# Reshaping a nanobody interface with FlbT

A glutamate on the flagellar biosynthesis repressor FlbT sits cradled by the CDR2 loop of a designed nanobody, hydrogen-bonded to both backbone and side chains. Beside it, CDR1 covers a hydrophobic helical surface, while CDR3 reaches toward the target's strands. Every structure and binding effect described here is computed, not measured.

Target sequence: MSETRSPRGAGRLVLDLRAGDRMLVNGAALQFKTRTSVMLSNRARFLFGKQIMSPEDARTPARRVYFAIQAAYIAEEDERDQFVAMARGLADEYAAATTSATARSVLALAIADLEIGDCWEAMRRVRVLFPHDDAMLNASAGAPVSAAAPS

Starting nanobody: DVQLVESGGGLVQPGGSLRLSCAASGFTFSYKAMSWFRQAPGKEREFIGAISPLGSRTYYADSEKGRFTISRDNSKNTLYLQMNSLRPEDTAVYYCAATLSVPATSEELYAYWGQGTLVTVSS

Predicted starting complex, target first:
């Protein structure tokens, strides 16, 4: 289930959802009790399926950044700016602590997306760092890496 | 592990007031929308109200509007329910629940629940 289009941008988007699937749309949380097909006929901020990170899974630096951006993306308008600031802070912390130039570049692009209000694109960029985090975690079982783990 | 622990329940006379607390641990509280539900004996669990993660918006069931106030203190990881003008029909087990950053009225959308605190309103 690969998403290359912005869920907020384009015209029609058709989603096939299975029983038990979850979707977050414009500040609403949906759960589908049966298999269904949904069309988004105009702009909406949405996440579905594996795009939705649970708090239990937000345990690595990139995943914490992703989760904070997710919170900003689906937040009510009154709280969105504060969640963006929290996500920016976590991204800055990761960038300061990592020794990877590639991770810094990805985080810089994600921060630029946040500055223009494109939380969906920022999430996509940060997701690229999940394998990097996992590799560093496995390596630190025997040798620590410069850690950016926010407390 | 995620824990939600309600407290402050007890016996109160009709017309009285009671304040419930819900202490949260094991997750980042400020990322969670929080809600109060209640379940009277023999009834389905019902939504009382919800509060957004940063406290800027509150939502109430129509039947409870004006009597109950939901608040949160993110520095103490605590959710509150102030109940005034209590009636015998408010007798129930009161539950706090947590979900992602979006308040919801349907219990199916809440992933984390406390064990509940009993409120009895009786003369």
């Amino acid at each position: 289930m690969s998403e290359t289009r912005s869920p907020r941008g384009a015209g029609r988007l058709v989603l096939d959802l299975r029983a038990g699937d979850r979707m977050l749309v414009n500040g609403a949380a949906l759960q589908f009790k049966t298999r269904t097909s949904v069309m988004l006929s105009n702009r909406a901020r949405f996440l579905f399926g594996k795009q939705i990170m649970s708090p239990e899974d937000a345990r690595t630096p990139a995943r914490r950044v992703y989760f904070a951006i997710q919170a900003a993306y689906i937040a009510e308008e009154d709280e969105r700016d504060q969640f963006v600031a929290m996500a920016r802070g976590l991204a800055d912390e990761y960038a300061a602590a990592t020794t990877s130039a590639t991770a810094r570049s990805v985080l810089a692009l994600a921060i630029a997306d946040l500055e223009i209000g494109d939380c969906w694109e920022a999430m996509r960029r940060v997701r690229v760092l999940f394998p990097h985090d996992d590799a560093m975690l496995n390596a630190s079982a025997g040798a620590p890496v410069s850690a950016a783990a926010p407390s | 592990d995620v824990q939600l622990v309600e407290s402050g329940g007890g016996l109160v006379q009709p017309g009285g007031s009671l304040r419930l607390s819900c202490a949260a641990s094991g997750f980042t509280f400020s990322y969670k929308a929080m809600s109060w539900f209640r379940q009277a004996p023999g009834k389905e669990r019902e939504f009382i109200g919800a509060i957004s993660p940063l406290g800027s918006r509150t939502y109430y069931a129509d039947s409870e509007k004006g009597r109950f106030t939901i608040s949160r203190d993110n520095s103490k990881n605590t959710l509150y329910l102030q109940m005034n003008s209590l009636r015998p029909e408010d007798t129930a087990v009161y539950y706090c629940a947590a979900t992602l950053s979006v308040p919801a009225t349907s219990e199916e959308l809440y992933a984390y629940w406390g064990q509940g605190t009993l409120v009895t309103v009786s003369s």

Residues are numbered sequentially along each chain, without an antibody numbering scheme. Each variant is made from, and compared with, the best design so far, called the working design.

## 1. Proline in place of Ser56

It would seem that proline in place of Ser56 leaves predicted affinity for the target lower. This CDR2 serine hydrogen-bonds to target Glu79 through both its backbone and its hydroxyl. Proline has neither an amide hydrogen nor a hydroxyl, which may explain the loss, although the variant cannot be placed reliably on FlbT. The starting design stays.

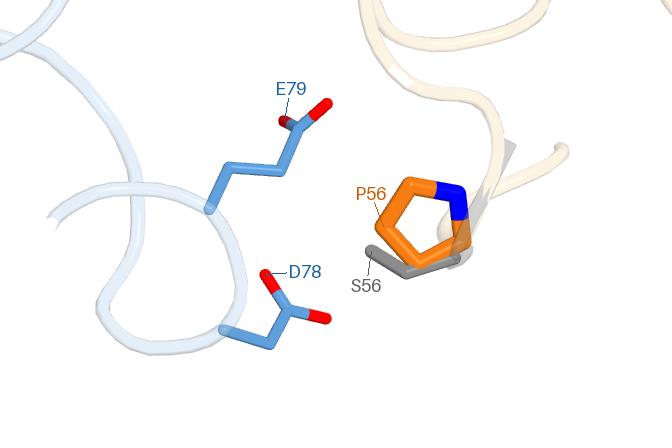
Proline (orange) in place of binder Ser56 (gray), with target Asp78 and Glu79 in blue. Dashes in these pictures mark polar contacts in a single prediction; the description keeps to bonds found in a majority of the models.

## 2. Phenylalanine in place of Val102

With phenylalanine in place of Val102, modelled engagement of the target persists essentially unchanged. The CDR3 valine rests against target Gly27, Ala28 and Ile74, whereas the ring lies on Glu76. Binder Ser56 gains a hydrogen bond to target Asp78, but binder Tyr59 loses its bond to Glu76. These exchanges appear to cancel, and valine remains.

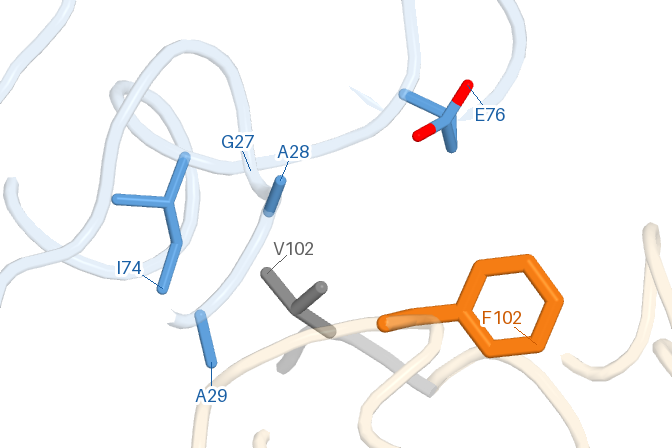
Phenylalanine in place of Val102, with target Gly27, Ala28, Ile74 and Glu76.

## 3. Phenylalanine in place of Lys32

Our model suggests that phenylalanine in place of Lys32 greatly enhances recognition of the target. The CDR1 lysine packs only against target Pro55, while the ring also reaches Phe67. This nonpolar patch probably suits an aromatic group better than a charged amine. Elsewhere, binder Tyr31 gains target Ala71, and binder Val102 trades target Ala28 and Ile74 for Glu76 and a backbone hydrogen bond with Gly27. The edit enters the working design.

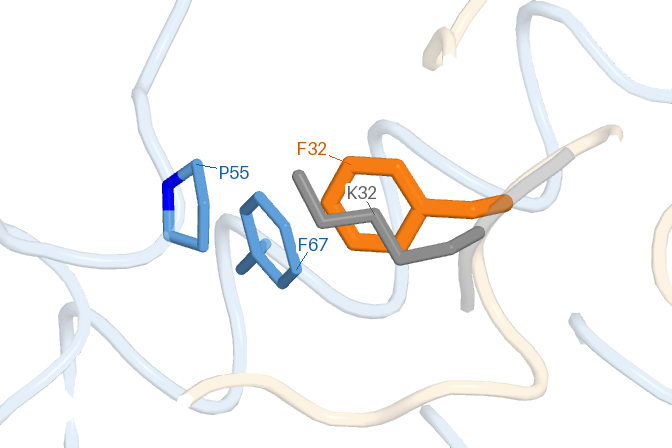
Phenylalanine in place of Lys32, with target Pro55 and Phe67.

## 4. Threonine in place of Ser101

Threonine in place of Ser101 would seem to leave predicted affinity about where it was. The CDR3 serine only grazes target Leu24, Gly27, Ala29 and Ile74, and threonine merely brushes Ile74. An added methyl group is apparently too little to establish packing here, so the edit is set aside.

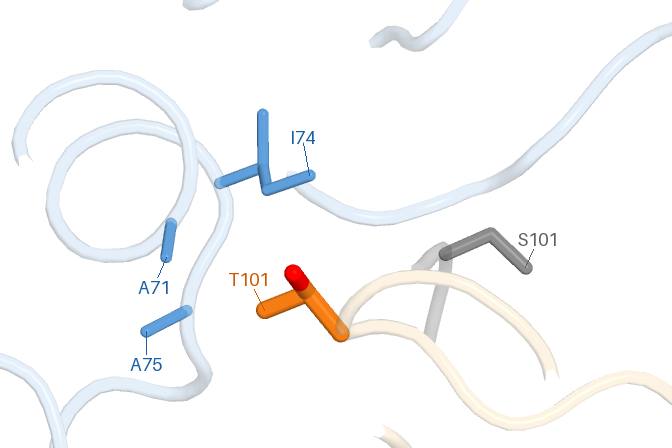
Threonine in place of Ser101, with the old binder overlaid on the new pose beside target Ala71, Ile74 and Ala75.

## 5. Tyrosine in place of Pro53

Computed engagement of the target wanes sharply with tyrosine in place of Pro53. The proline lies against target Phe83, within the CDR2 turn that surrounds target Glu79. The variant has no dependable bound structure, so crowding of that turn by the large ring is only an inference. Proline is retained.

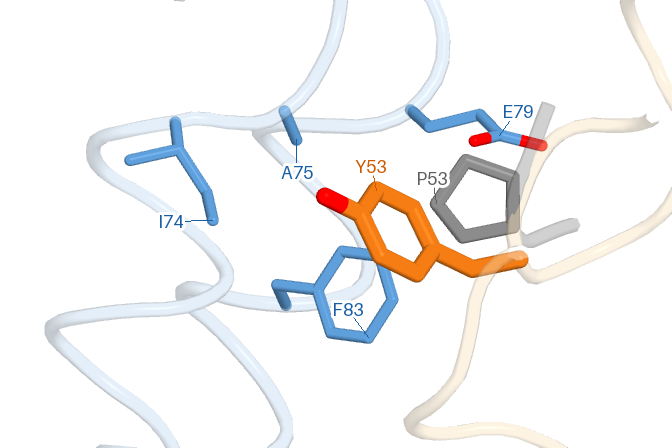
Tyrosine in place of Pro53, with target Ile74, Ala75, Glu79 and Phe83.

## 6. Isoleucine in place of Ser52

Our model suggests that isoleucine in place of Ser52 has little effect on recognition. The CDR2 serine hydrogen-bonds to target Glu79. Isoleucine gives up that bond but packs against target Glu76 and Glu79, perhaps recovering through surface contact what the hydroxyl supplied. The working design keeps serine.

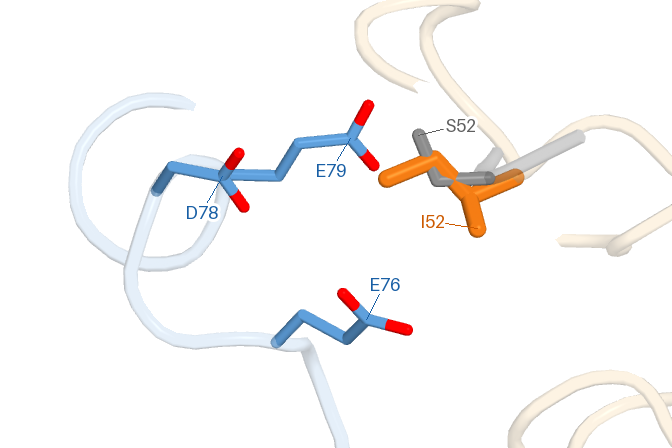
Isoleucine in place of Ser52, with target Glu76, Asp78 and Glu79.

## 7. Phenylalanine in place of Ser101

It would seem that phenylalanine in place of Ser101 leaves predicted affinity higher. Where serine hardly reaches the surface, the ring settles against target Arg22, Leu24, Ala29, Ile52 and Ile74. It probably fills a largely hydrophobic space that threonine is too short to occupy. Binder Val102 loses its backbone bond with target Gly27, and binder Leu109 loosens from target Ala29, but the edit is carried forward.

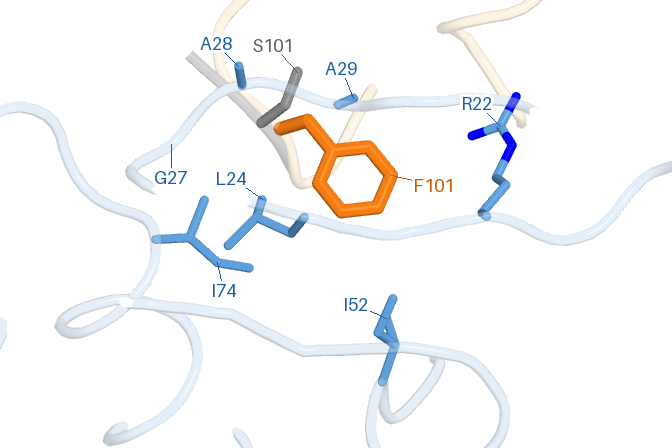
Phenylalanine in place of Ser101, with target Arg22, Leu24, Ala29, Ile52 and Ile74.

## 8. Arginine in place of Leu109

With arginine in place of Leu109, predicted engagement wanes. The CDR3 leucine now only skims target Arg22 and Ala29. Arginine packs against Ala29, and binder Val102 regains its backbone bond with target Gly27, so the contacts do not explain the decline. Repulsion from the positive charge of target Arg22 is one possibility. Leucine stays.

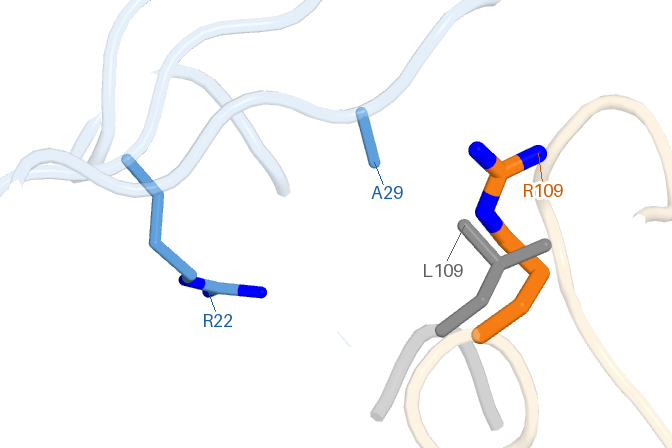
Arginine in place of Leu109, with target Arg22 and Ala29.

## 9. Isoleucine in place of Tyr31

Our model suggests that isoleucine in place of Tyr31 hinders recognition. This CDR1 tyrosine spreads across Phe67, Ala68, Ala71, Phe83 and Met86 on the target's helices. Isoleucine keeps most of these neighbors but loses Ala68. A short branched chain probably fits the patch less well than the flat phenol ring, and the edit is dropped.

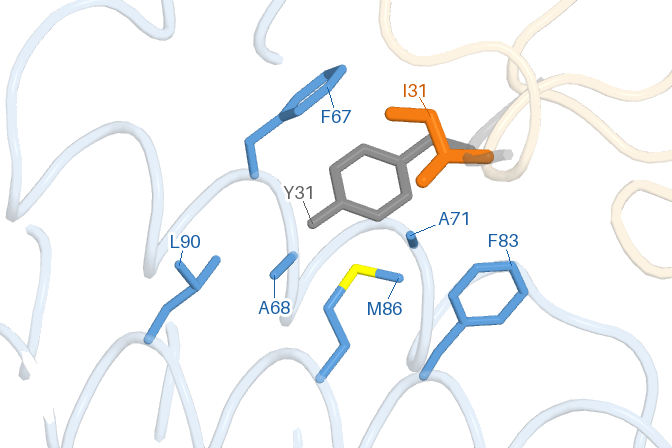
Isoleucine in place of Tyr31, with target Phe67, Ala68, Ala71, Phe83 and Met86.

## 10. Tyrosine in place of Leu109

Tyrosine in place of Leu109 appears to leave computed affinity much as it was. The ring turns leucine's glancing approach into packing against target Arg22, Ala29 and Gln31. Meanwhile, binder Phe101 exchanges target Ala29 for Phe67, Gln70 and Ala71, and binder Phe32 loses target Phe67. Packing seems to be redistributed without net benefit, so leucine remains.

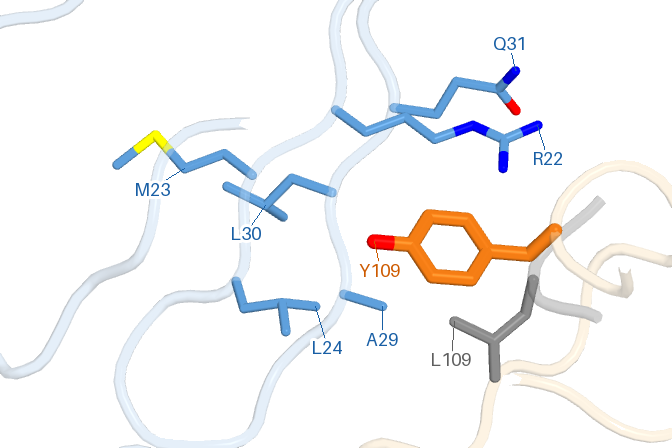
Tyrosine in place of Leu109, with target Arg22, Ala29 and Gln31.

## 11. Histidine in place of Ser56

Modelled engagement holds roughly steady with histidine in place of Ser56. The hydroxyl's bond to target Glu79 disappears, but histidine hydrogen-bonds to target Gln82 and the backbone of Asp78. It also preserves the bond from the binder's backbone to Glu79, which may be why it is tolerated where proline is not. Serine is kept.

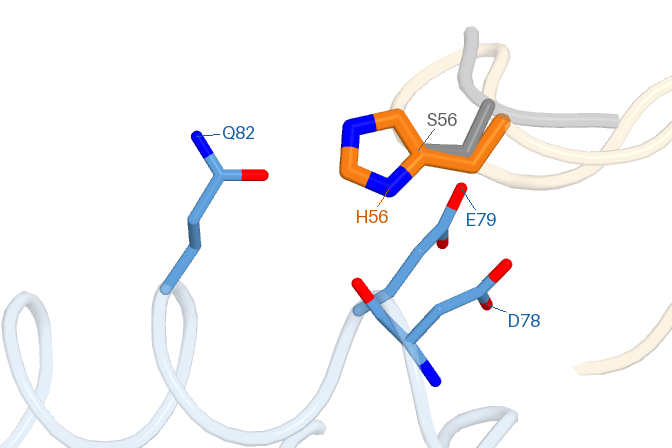
Histidine in place of Ser56, with target Asp78, Glu79 and Gln82.

## 12. Tryptophan in place of Pro53

Our model suggests that tryptophan in place of Pro53 severely hinders recognition. Proline's compact contact with target Phe83 gives way to a complex too uncertain to interpret. As with tyrosine, the likely difficulty is a bulky ring in a confined turn. The working design is unchanged.

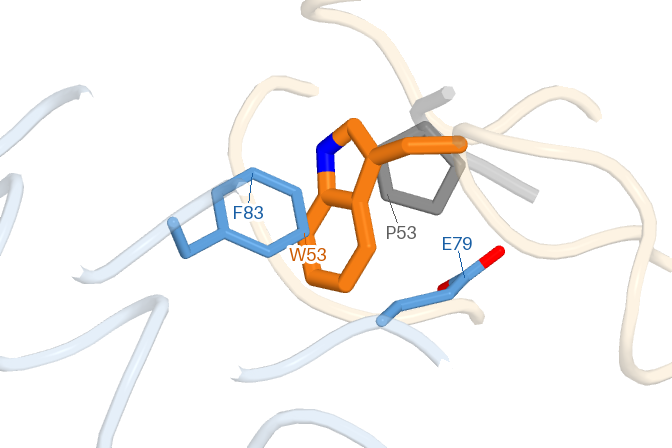
Tryptophan in place of Pro53, with target Glu79 and Phe83.

## 13. Serine in place of Pro53

It would seem that serine in place of Pro53 leaves predicted affinity about level. Serine still lies against target Phe83, while the contacts of binder Phe32 and Phe101 shift as in variant 10. Set beside tyrosine and tryptophan, this result suggests that small size matters more here than proline's rigidity. With nothing gained, proline stays.

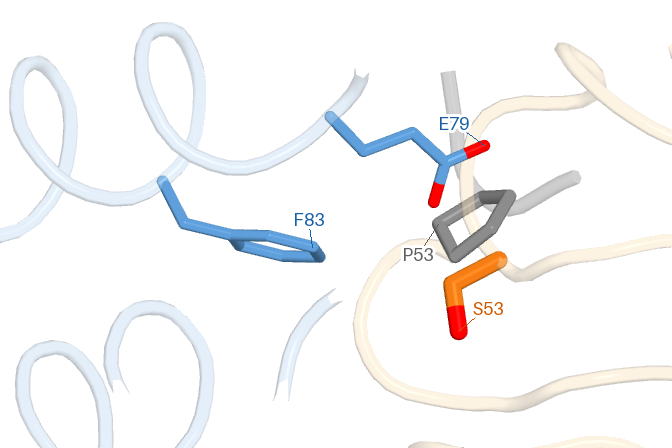
Serine in place of Pro53, with target Glu79 and Phe83.

## 14. Tryptophan in place of Tyr31

With tryptophan in place of Tyr31, computed engagement wanes. The indole retains all of tyrosine's packing partners and extends to target Leu90, so lost contacts cannot account for the result. Since isoleucine also fares worse, this patch may prefer tyrosine's particular size and shape. Tyrosine is retained.

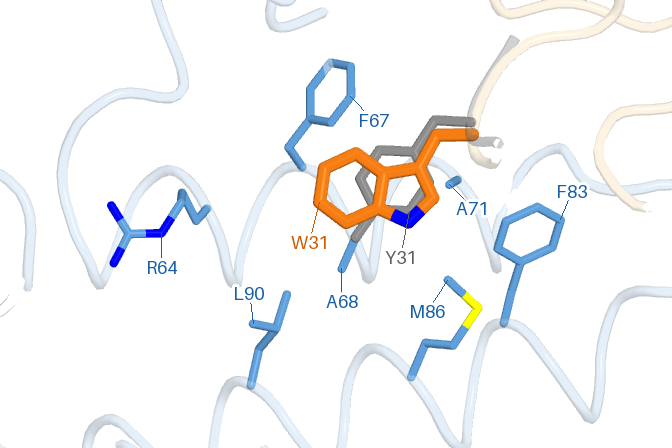
Tryptophan in place of Tyr31, with target Phe67, Phe83, Met86 and Leu90.

## 15. Tyrosine in place of Phe101

Our model suggests that tyrosine in place of Phe101 scarcely affects recognition. The new ring keeps target Leu24, Ala29 and Ile74 but no longer packs against Arg22 or Ile52. The aromatic body common to both residues probably supplies the advantage over serine and threonine. Phenylalanine remains in the working design.

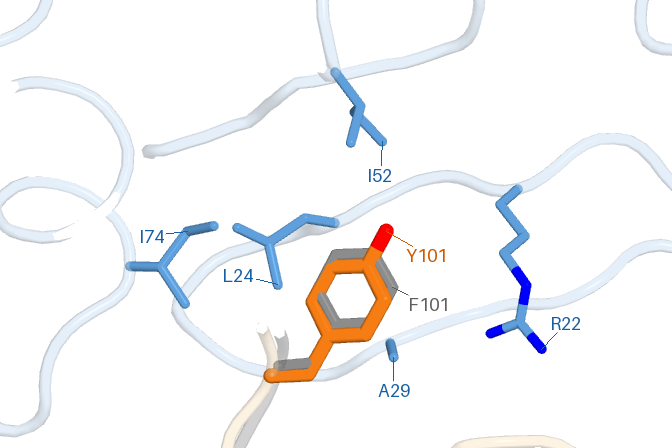
Tyrosine in place of Phe101, with target Arg22, Leu24, Ala29, Ile52 and Ile74.

## 16. Arginine in place of Ser30

Arginine in place of Ser30 would seem to leave predicted affinity near where it was. The CDR1 serine makes only faint contact with target Phe83 and Met86. Arginine's longer chain reaches Met86, as does binder Leu54, but binder Tyr31 loses it. The methionine apparently just changes partners, and the edit is not kept.

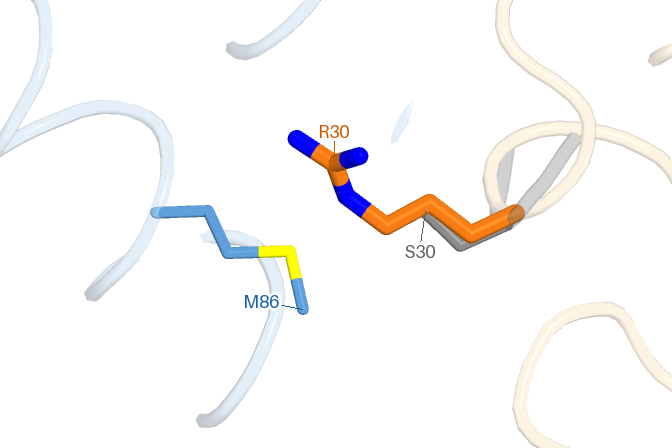
Arginine in place of Ser30, with target Met86.

## 17. Tyrosine in place of Pro53, alongside Phe101

With tyrosine in place of Pro53, now in a binder carrying Phe101, modelled engagement again falls steeply. No trustworthy arrangement emerges to compare with proline's packing on target Phe83. The added CDR3 contacts evidently cannot offset the presumed crowding in CDR2, and proline stays.

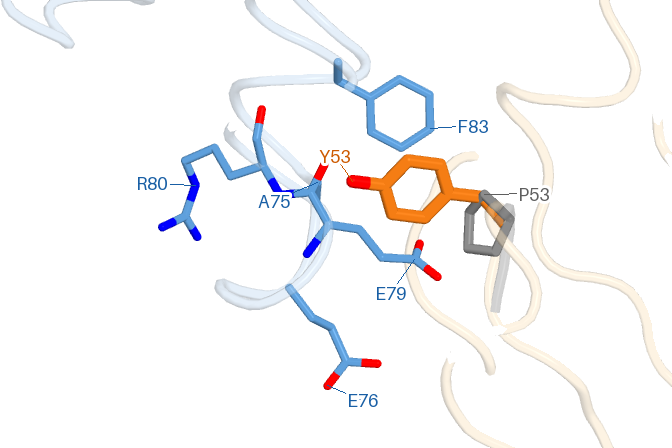
Tyrosine in place of Pro53, with the variant overlaid on the earlier design's pose beside target Ala75, Glu76, Glu79, Arg80 and Phe83.

## 18. Aspartate in place of Ala111

Our model suggests that aspartate in place of Ala111 enhances recognition. The CDR3 alanine has no consistent contact with FlbT, whereas aspartate forms a salt bridge with target Arg22. Binder Glu108 also gains a backbone hydrogen bond to target Gln31. Pairing opposite charges plausibly secures this part of the loop against the target's strands, and the edit is adopted.

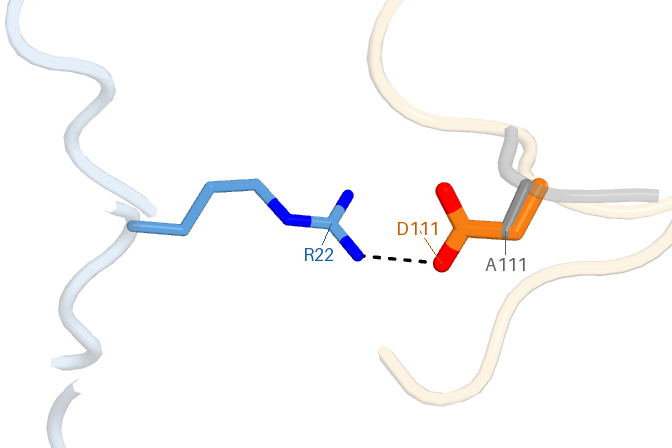
Aspartate in place of Ala111, with target Arg22.

## What FlbT asks of a binder

The best design overall is variant 18, which combines phenylalanine in place of Lys32, phenylalanine in place of Ser101 and aspartate in place of Ala111. Its predicted binding is far better than that of the starting nanobody, and its interface is modelled with confidence.

Final nanobody: DVQLVESGGGLVQPGGSLRLSCAASGFTFSYFAMSWFRQAPGKEREFIGAISPLGSRTYYADSEKGRFTISRDNSKNTLYLQMNSLRPEDTAVYYCAATLFVPATSEELYDYWGQGTLVTVSS

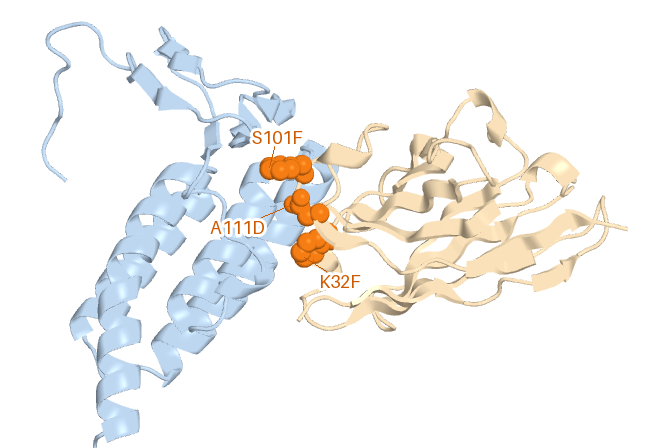
The whole final complex, with FlbT in pale blue, the nanobody in pale orange and the side chains that differ from the start as orange spheres.

The predictions favor aromatic rings over the target's hydrophobic surfaces. In CDR1, this means tyrosine at position 31, against target Phe67, Phe83 and Met86, and phenylalanine at 32, against target Pro55 and Phe67. In CDR3, it means phenylalanine or tyrosine at 101, reaching target Leu24 and Ile74.

Around that core, they favor polar complementarity. An aspartate at binder position 111 answers target Arg22. CDR2 keeps its backbone hydrogen bonds from positions 54 to 56 to target Glu79, with a small residue, proline or serine, at 53. Binder Arg57 pairs with target Glu76 and Asp78, and binder Tyr112 hydrogen-bonds to target Glu56, although no variant tests either residue.

The predictions argue against large aromatic rings at binder position 53, proline at 56, arginine at 109, and isoleucine or tryptophan at 31. Extra contact alone, as at positions 30 and 109, brings no expected gain: the favored side chains match the size, shape and charge of the surface they face.